Engineer: What surface does the binder cover on our target, a hemerythrin-like domain-containing protein from Terasakiella?

Analyst: A mostly helical patch, with nonpolar side chains set among polar and acidic ones. All structures and outcomes here are computed rather than measured.

Engineer: The target sequence is: MFIELTPEYMLGIEAIDEQHLKICEWINTLHDHSQKDLNPNKITETLNNLAEYTQKHFSYEEKIMFKYKLPGLAEHIKQHREFFIILEAMMDEYLMLEEEEAKPFTNRLLNFLQEWLLDHIMKEDMKIRDVMTD

The starting nanobody, numbered sequentially along its chain, is: QVQLQESGGGLVQAGGSLRLSCAASGSISSFNVMGWYRQAPGKEREFVATITSRGSTKYADSVKGRFTISRDNAKNTVYLQMNSLKPEDTAVYYCAVGEGGGLRNPSRADYWGQGTQVTVSS

Here is the predicted structure of the unmutated complex.
């Protein structure tokens, strides 16, 4: 297991916590493919599924923040957009790699995904928890 | 099932131009590489140009500056504008799609078209 959300990352909001755990499942699947056979079609398929699910998750967070008029919505949207700019550039770079470049690159990609997700949850998504508790 | 259909081939005099098109039918991952290869009689199929779904391109040295690859993602169609054609460009041109990237190697193609003949006369 490459990434695991320990209890301090849980917001206590079931839908958001489940979505964060699902994103971690996709990252762990990507890690497994990168360590076992490094099959490029499985890597790109997993990346596409991860990106698609993460977009749905970001839209859900933004919808909740808008619905409950939570502060910091504009900054949250900006961070989600910046994430996808970086992710899409890395995915495009992956498509252009030669075979020997693939493993070092997927390691960099996995580190980016882990660091970004954990940092974003602790710094930004926890603000949702703080406002939503009665 | 994905099918690729090339069009735009034909006979042209040296120095002329042709534009090839290749439309993909069926379900293709939105994250992919499309490209063109060519095969002259008695030779191995060789890389010509590729373009990623985000628009990044690569070209074989023999065609740089003369050929331009482009794509329309909404139509799942890739194009090859071929200018300043030479007799050595004579070949069957094949469209390919690779959902795992690395299309400079033809073994990485997941789908191939039937090919379209380009003949450049002197």
């Amino acid at each position: 297991m490459f990434i695991e959300l320990t209890p301090e990352y849980m917001l206590g909001i079931e839908a958001i916590d489940e979505q964060h755990l699902k994103i971690c499942e996709w990252i762990n699947t990507l890690h497994d493919h990168s360590q076992k056979d490094l099959n490029p079609n499985k890597i790109t398929e997993t990346l596409n599924n991860l990106a698609e699910y993460t977009q749905k998750h970001f839209s859900y967070e933004e919808k909740i923040m808008f619905k409950y008029k939570l502060p910091g919505l504009a900054e949250h949207i900006k961070q989600h957009r910046e994430f996808f700019i970086i992710l899409e550039a890395m995915m495009d770079e992956y498509l252009m790699l030669e075979e020997e470049e693939a493993k070092p690159f997927t390691n960099r990609l996995l580190n980016f995904l882990q660091e970004w997700l954990l940092d974003h949850i602790m710094k930004e998504d926890m603000k949702i928890r703080d406002v939503m508790t009665d | 099932q994905v099918q690729l259909q090339e069009s735009g081939g034909g006979l042209v005099q040296a120095g002329g131009s042709l534009r090839l098109s290749c439309a993909a039918s069926g379900s293709i991952s939105s994250f992919n590489v499309m490209g063109w290869y060519r095969q002259a009689p008695g030779k191995e199929r060789e890389f010509v140009a590729t373009i990623t779904s985000r628009g990044s391109t690569k070209y074989a040295d023999s065609v740089k500056g003369r050929f331009t690859i482009s794509r329309d993602n909404a139509k799942n169609t890739v194009y090859l504008q071929m200018n300043s054609l030479k007799p050595e460009d004579t070949a069957v041109y094949y469209c390919a799609v690779g959902e795992g990237g690395g299309l400079r190697n033809p073994s990485r193609a997941d789908y191939w078209g039937q090919g379209t003949q380009v003949t450049v006369s002197s």

Where does it sit?

Analyst: CDR1 meets target Asn48, Met91 and Leu95. CDR2 covers target Asp92 and Met96, while CDR3 reaches target Pro40, Asn41 and Thr44.

Engineer: Does G101V, in CDR3, raise, lower or preserve binding?

Analyst: It is predicted to preserve it, so the start remains the working design. Binder Gly101 only grazes target Leu95, whereas valine rests against target Pro40, Tyr94, Leu97 and Glu99. However, binder Gly102 loses its backbone hydrogen bond to Leu95, which may help offset the gain.

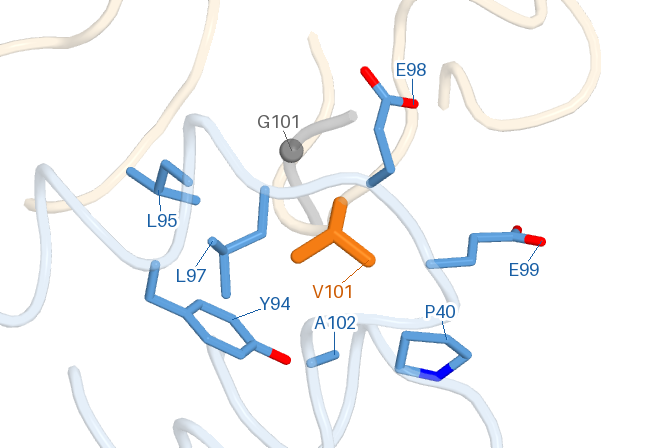
G101V is shown near target Pro40, Tyr94 and Leu97, with the old side chain gray, the new one orange and target residues blue. The close-ups each come from a single predicted structure, whose polar contacts are dashed; the text follows the consensus of the predictions, so the two can differ.

Engineer: Does G101P improve recognition of the target?

Analyst: Yes, predicted recognition improves, and this becomes the working design. Proline also reaches target Pro40, Tyr94 and Leu97, but now binder Gly102 trades its backbone bond with Leu95 for one with Leu97. Since valine makes similar contacts without benefit, proline's ring may help by shaping the loop.

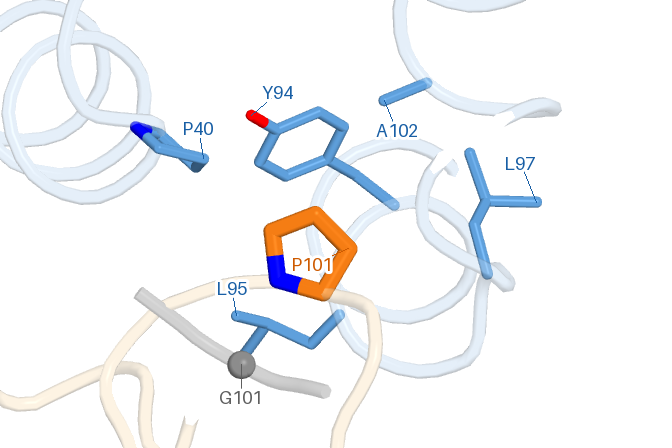
G101P is shown with target Pro40, Tyr94, Leu95 and Leu97.

Engineer: Estimate how V33L+S56R+R108H affects binding.

Analyst: It likely impairs it severely, and the variant has no reliable pose. In the working design, binder Val33 touches target Leu95, Ser56 hydrogen-bonds to target Asp92, and Arg108 forms a salt bridge with target Glu99. Crowding or the lost charge could matter, but I can't separate them.

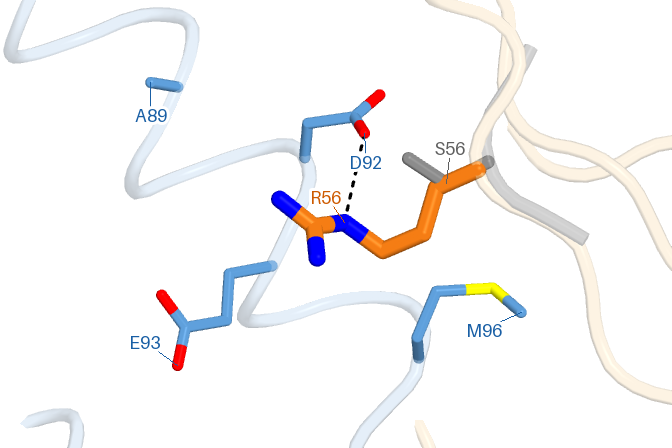
S56R is shown with target Asp92, Glu93 and Met96.

Engineer: Would you keep R54G, in CDR2, or drop it?

Analyst: Either way; predicted binding hardly shifts, and the working design keeps arginine. Binder Arg54 lies against target Glu88 and Asp92 and hydrogen-bonds to Glu88's backbone. Glycine instead bonds to Asp92 through its own backbone. The arginine apparently adds little, despite its acidic neighbours.

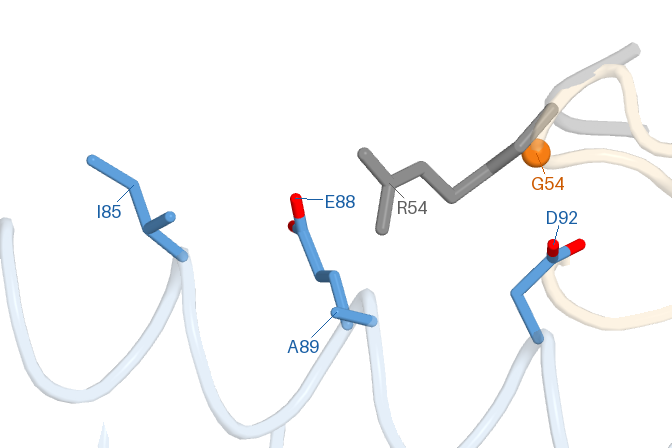
R54G is shown with target Glu88 and Asp92.

Engineer: Which way does R54W+E99H+R104S move binding?

Analyst: Up, in the prediction, making it the working design. Binder Trp54 leaves target Glu88 and lies across Met91, Asp92 and Leu95. Binder His99 retains the backbone bond to target Thr44, and Ser104 replaces a salt bridge to target Glu98 with a hydrogen bond. Covering nonpolar surface with tryptophan is a plausible cause, though no replacement is isolated.

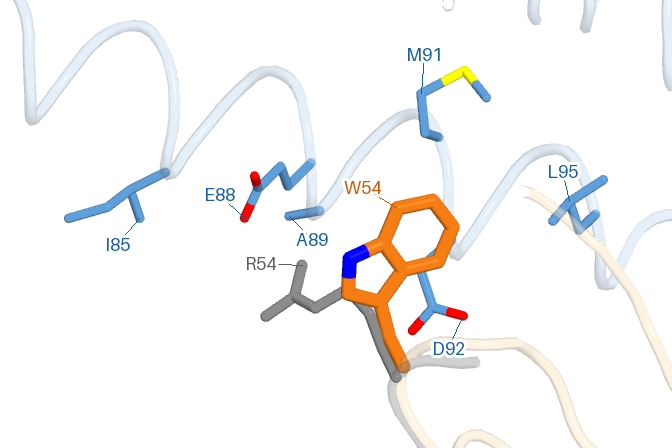
R54W is shown with target Met91, Asp92 and Leu95.

Engineer: Is the target better recognized with G100S+P101I+G102Y?

Analyst: No, predicted recognition is far worse, with no trustworthy pose. This CDR3 stretch normally puts Pro101 against target Pro40, Tyr94 and Leu97, and bonds Gly102 to Leu97's backbone. Glycine and proline favor unusual turns, so replacing them together may undo the loop's shape.

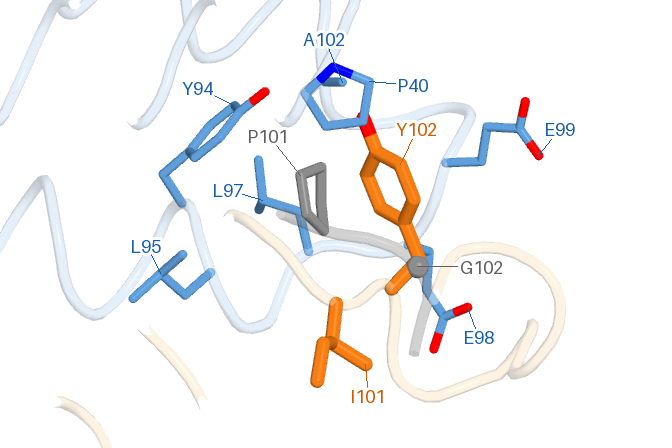
P101I and G102Y are shown with target Pro40, Tyr94, Leu97 and Glu98.

Engineer: What is your estimate for S56K+P101Y+G102N?

Analyst: Binding likely suffers badly, and the binder can't be placed with confidence. The variant again alters the binder's proline and glycine beside target Leu97, and removes the Ser56 hydroxyl that bonds to target Asp92. Larger side chains may not fit, but the culprit is unclear.

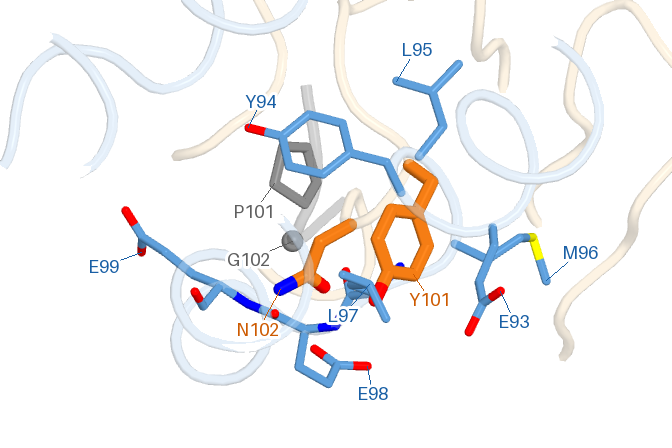
P101Y and G102N, laid onto the earlier design's pose, are shown with target Tyr94, Leu95 and Leu97.

Engineer: Keep or drop F31L+K58A+D110G?

Analyst: Drop it; predicted binding falls sharply and no dependable pose emerges. Binder Phe31 normally touches target Asn48 and Met91, Lys58 pairs with target Glu98, and Asp110 hydrogen-bonds to target Asn41. Shrinking them all probably weakens every CDR at once.

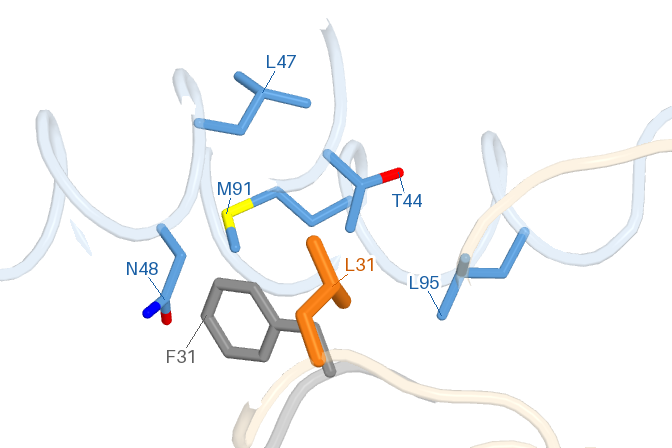
F31L is shown with target Leu47, Asn48 and Met91.

Engineer: Is binding raised, lowered or preserved by S56A+G102A+D110Q?

Analyst: The prediction lowers it greatly. Binder Ala56 still touches target Asp92 and Met96 but cannot make serine's hydrogen bond. Binder Ala102 and Gln110 keep the bonds to target Leu97 and Asn41. Elsewhere, binder Phe31 loses target Asn48 and Met91. These losses may contribute, without fully explaining so large a fall.

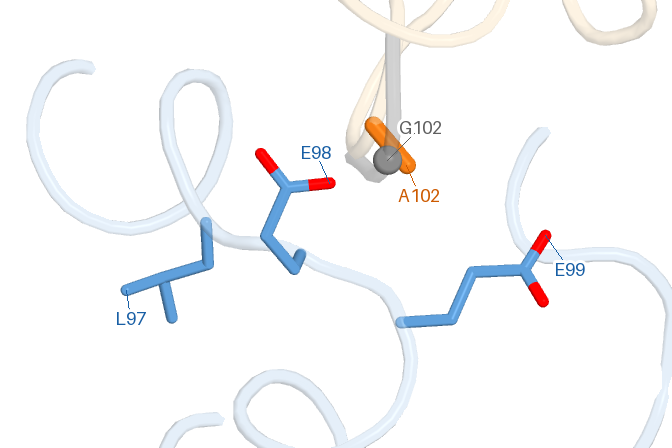
G102A is shown with target Leu97, Glu98 and Glu99.

Engineer: Does W54R+S56R+S104K confer improved recognition?

Analyst: No, it worsens in the prediction. Binder Arg56 and Lys104 turn hydrogen bonds with target Asp92 and Glu98 into salt bridges, while Arg54 gives up tryptophan's contact with target Met91 and Leu95. Exposed charge pairs compete with water, so they may not repay the lost nonpolar cover.

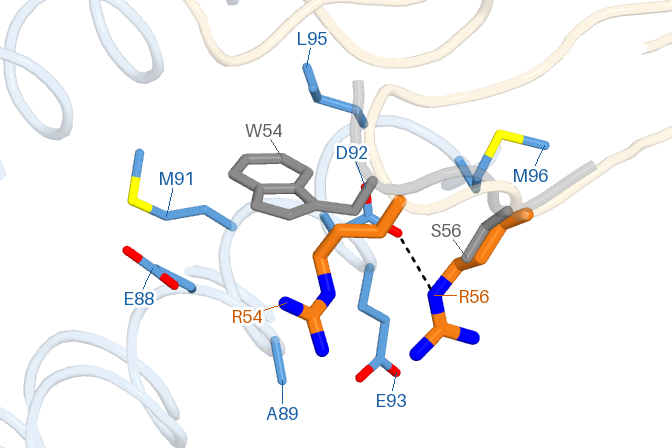
W54R and S56R are shown with target Met91, Asp92, Glu93 and Leu95.

Engineer: Would S30T+T50Y+H99Q+S104Y improve, impair or maintain binding?

Analyst: It likely improves it, and this is now the working design. Binder Thr50 has no lasting contact, but Tyr50 covers target Leu95 and Met96. Binder Tyr104 also settles on Met96, leaving target Glu98. Binder Gln99 hydrogen-bonds to target Asn41 as well as Thr44, and Thr30's backbone bonds to target Asn48, which serine only brushes. Rings on nonpolar residues and an amide among polar ones make chemical sense, but the credit is shared.

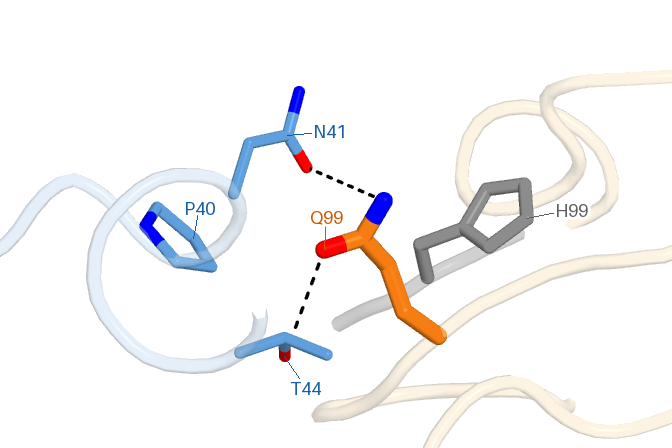
H99Q is shown with target Pro40, Asn41 and Thr44.

Engineer: Would you keep R108D, in CDR3?

Analyst: Drop it; modelled binding is far worse, without a convincing pose. Binder Arg108 rests on target Pro40 and hydrogen-bonds to Asn41. Aspartate is probably too short to do the same, and nearby target Glu99 may repel it. Here the loss traces to a single replacement.

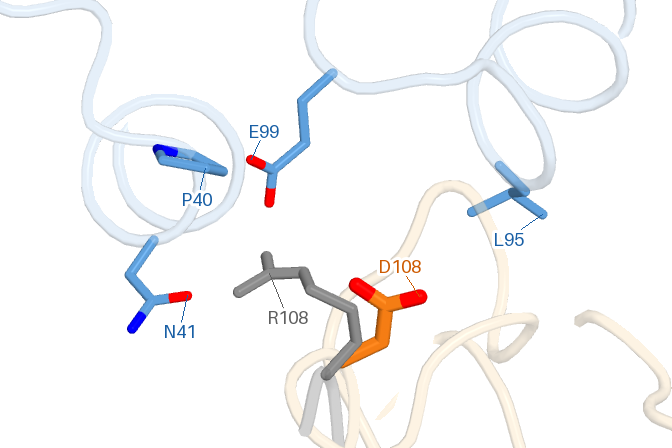
R108D, laid onto the earlier design's pose, is shown with target Pro40, Asn41 and Glu99.

Engineer: Indicate what S29T+N32R+T52E+K58R does to binding.

Analyst: It is expected to lower it steeply, and the pose is uncertain. Binder Ser29 and Asn32 normally engage target Asn48, Lys58 touches target Met96, and Thr52 skims target Asp92 and Leu95. Glutamate beside Asp92 could be repelled, or the arginines could crowd the interface.

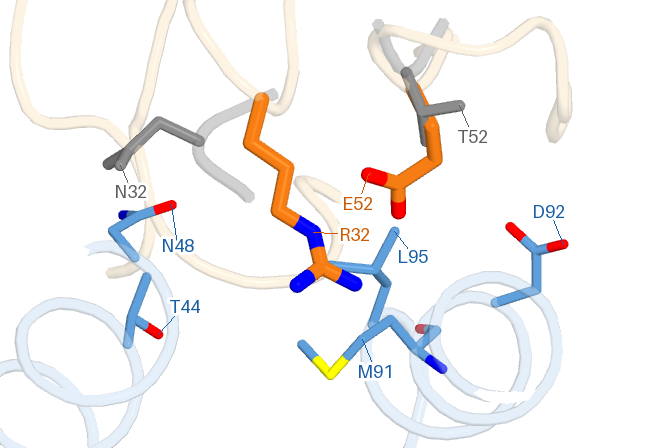
N32R and T52E, laid onto the earlier design's pose, are shown with target Asn48, Asp92 and Leu95.

Engineer: Does recognition improve with S56N+K58Q+Y104S+R108H?

Analyst: No, computed recognition is much worse. Binder Asn56 keeps the bond to target Asp92, but Gln58 nearly loses target Met96, and Ser104 leaves it for Glu98. Binder His108 moves from target Pro40 and Asn41 to Glu99, while binder Ser29 and Thr30 lose target Asn48. The new polar contacts seem a poor exchange.

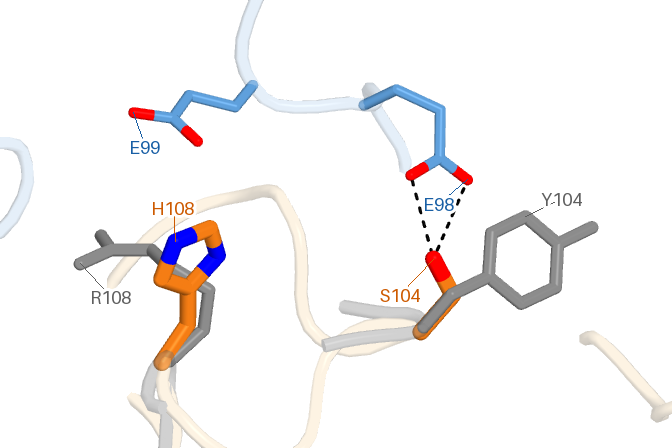
R108H and Y104S are shown with target Glu98 and Glu99, with the old binder laid onto the new pose.

Engineer: How do you estimate T52F+K58M+L103M affects binding?

Analyst: It likely impairs it heavily, leaving no credible pose. Binder Leu103 normally bonds to target Leu95 backbone to backbone and, like Lys58, touches Met96. Phenylalanine may be too bulky for Thr52's place near target Asp92 and Leu95. The cause is unresolved, but added hydrophobicity evidently isn't enough.

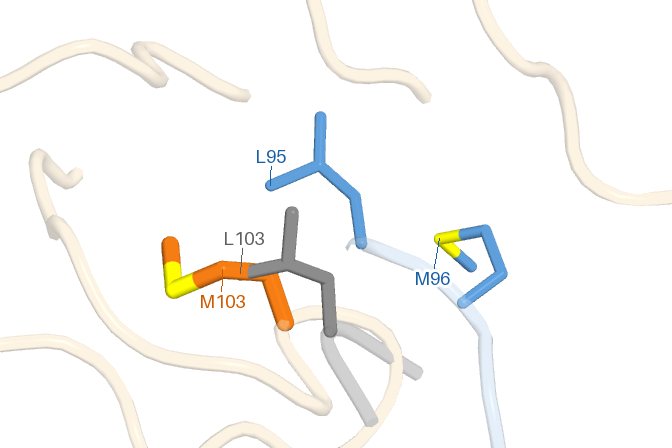
L103M, laid onto the earlier design's pose, is shown with target Leu95 and Met96.

Engineer: Which design is best overall?

Analyst: The one carrying S30T+T50Y+R54W+E99Q+G101P+R104Y, with a confidently modelled interface and far better predicted binding than the start. Its sequence is: QVQLQESGGGLVQAGGSLRLSCAASGSISTFNVMGWYRQAPGKEREFVAYITSWGSTKYADSVKGRFTISRDNAKNTVYLQMNSLKPEDTAVYYCAVGQGPGLYNPSRADYWGQGTQVTVSS

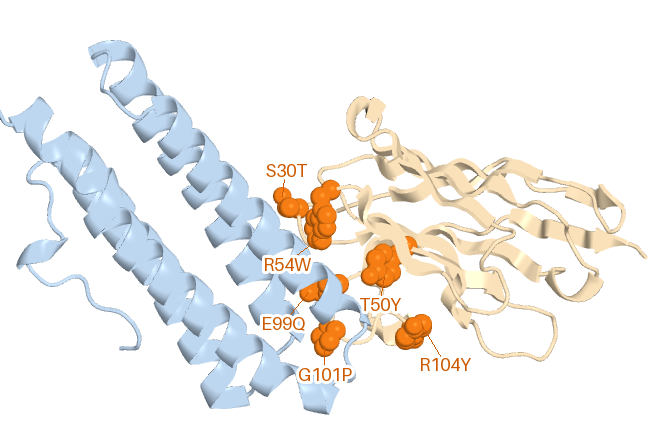
The final complex is shown with the target pale blue, the binder pale orange and side chains that differ from the start as orange spheres.

Engineer: What does this target want from a binder?

Analyst: The predictions favor aromatic cover on target Met91, Leu95 and Met96, supplied by binder Phe31, Tyr50, Trp54 and Tyr104. In CDR3 they favor Pro101 against target Pro40 and Tyr94, with Gly102 and Leu103 pairing with the target backbone at Leu95 and Leu97. Polar partners complete the fit: CDR1 at target Asn48, Ser56 at target Asp92, Gln99 at target Asn41 and Thr44, and the long Arg108 at target Pro40 and Asn41.

They disfavor aspartate at binder position 108. Less certainly, since these replacements come in groups, they argue against bulk at binder positions 52 and 102, remodelling the CDR3 turn, and trading nonpolar cover for salt bridges.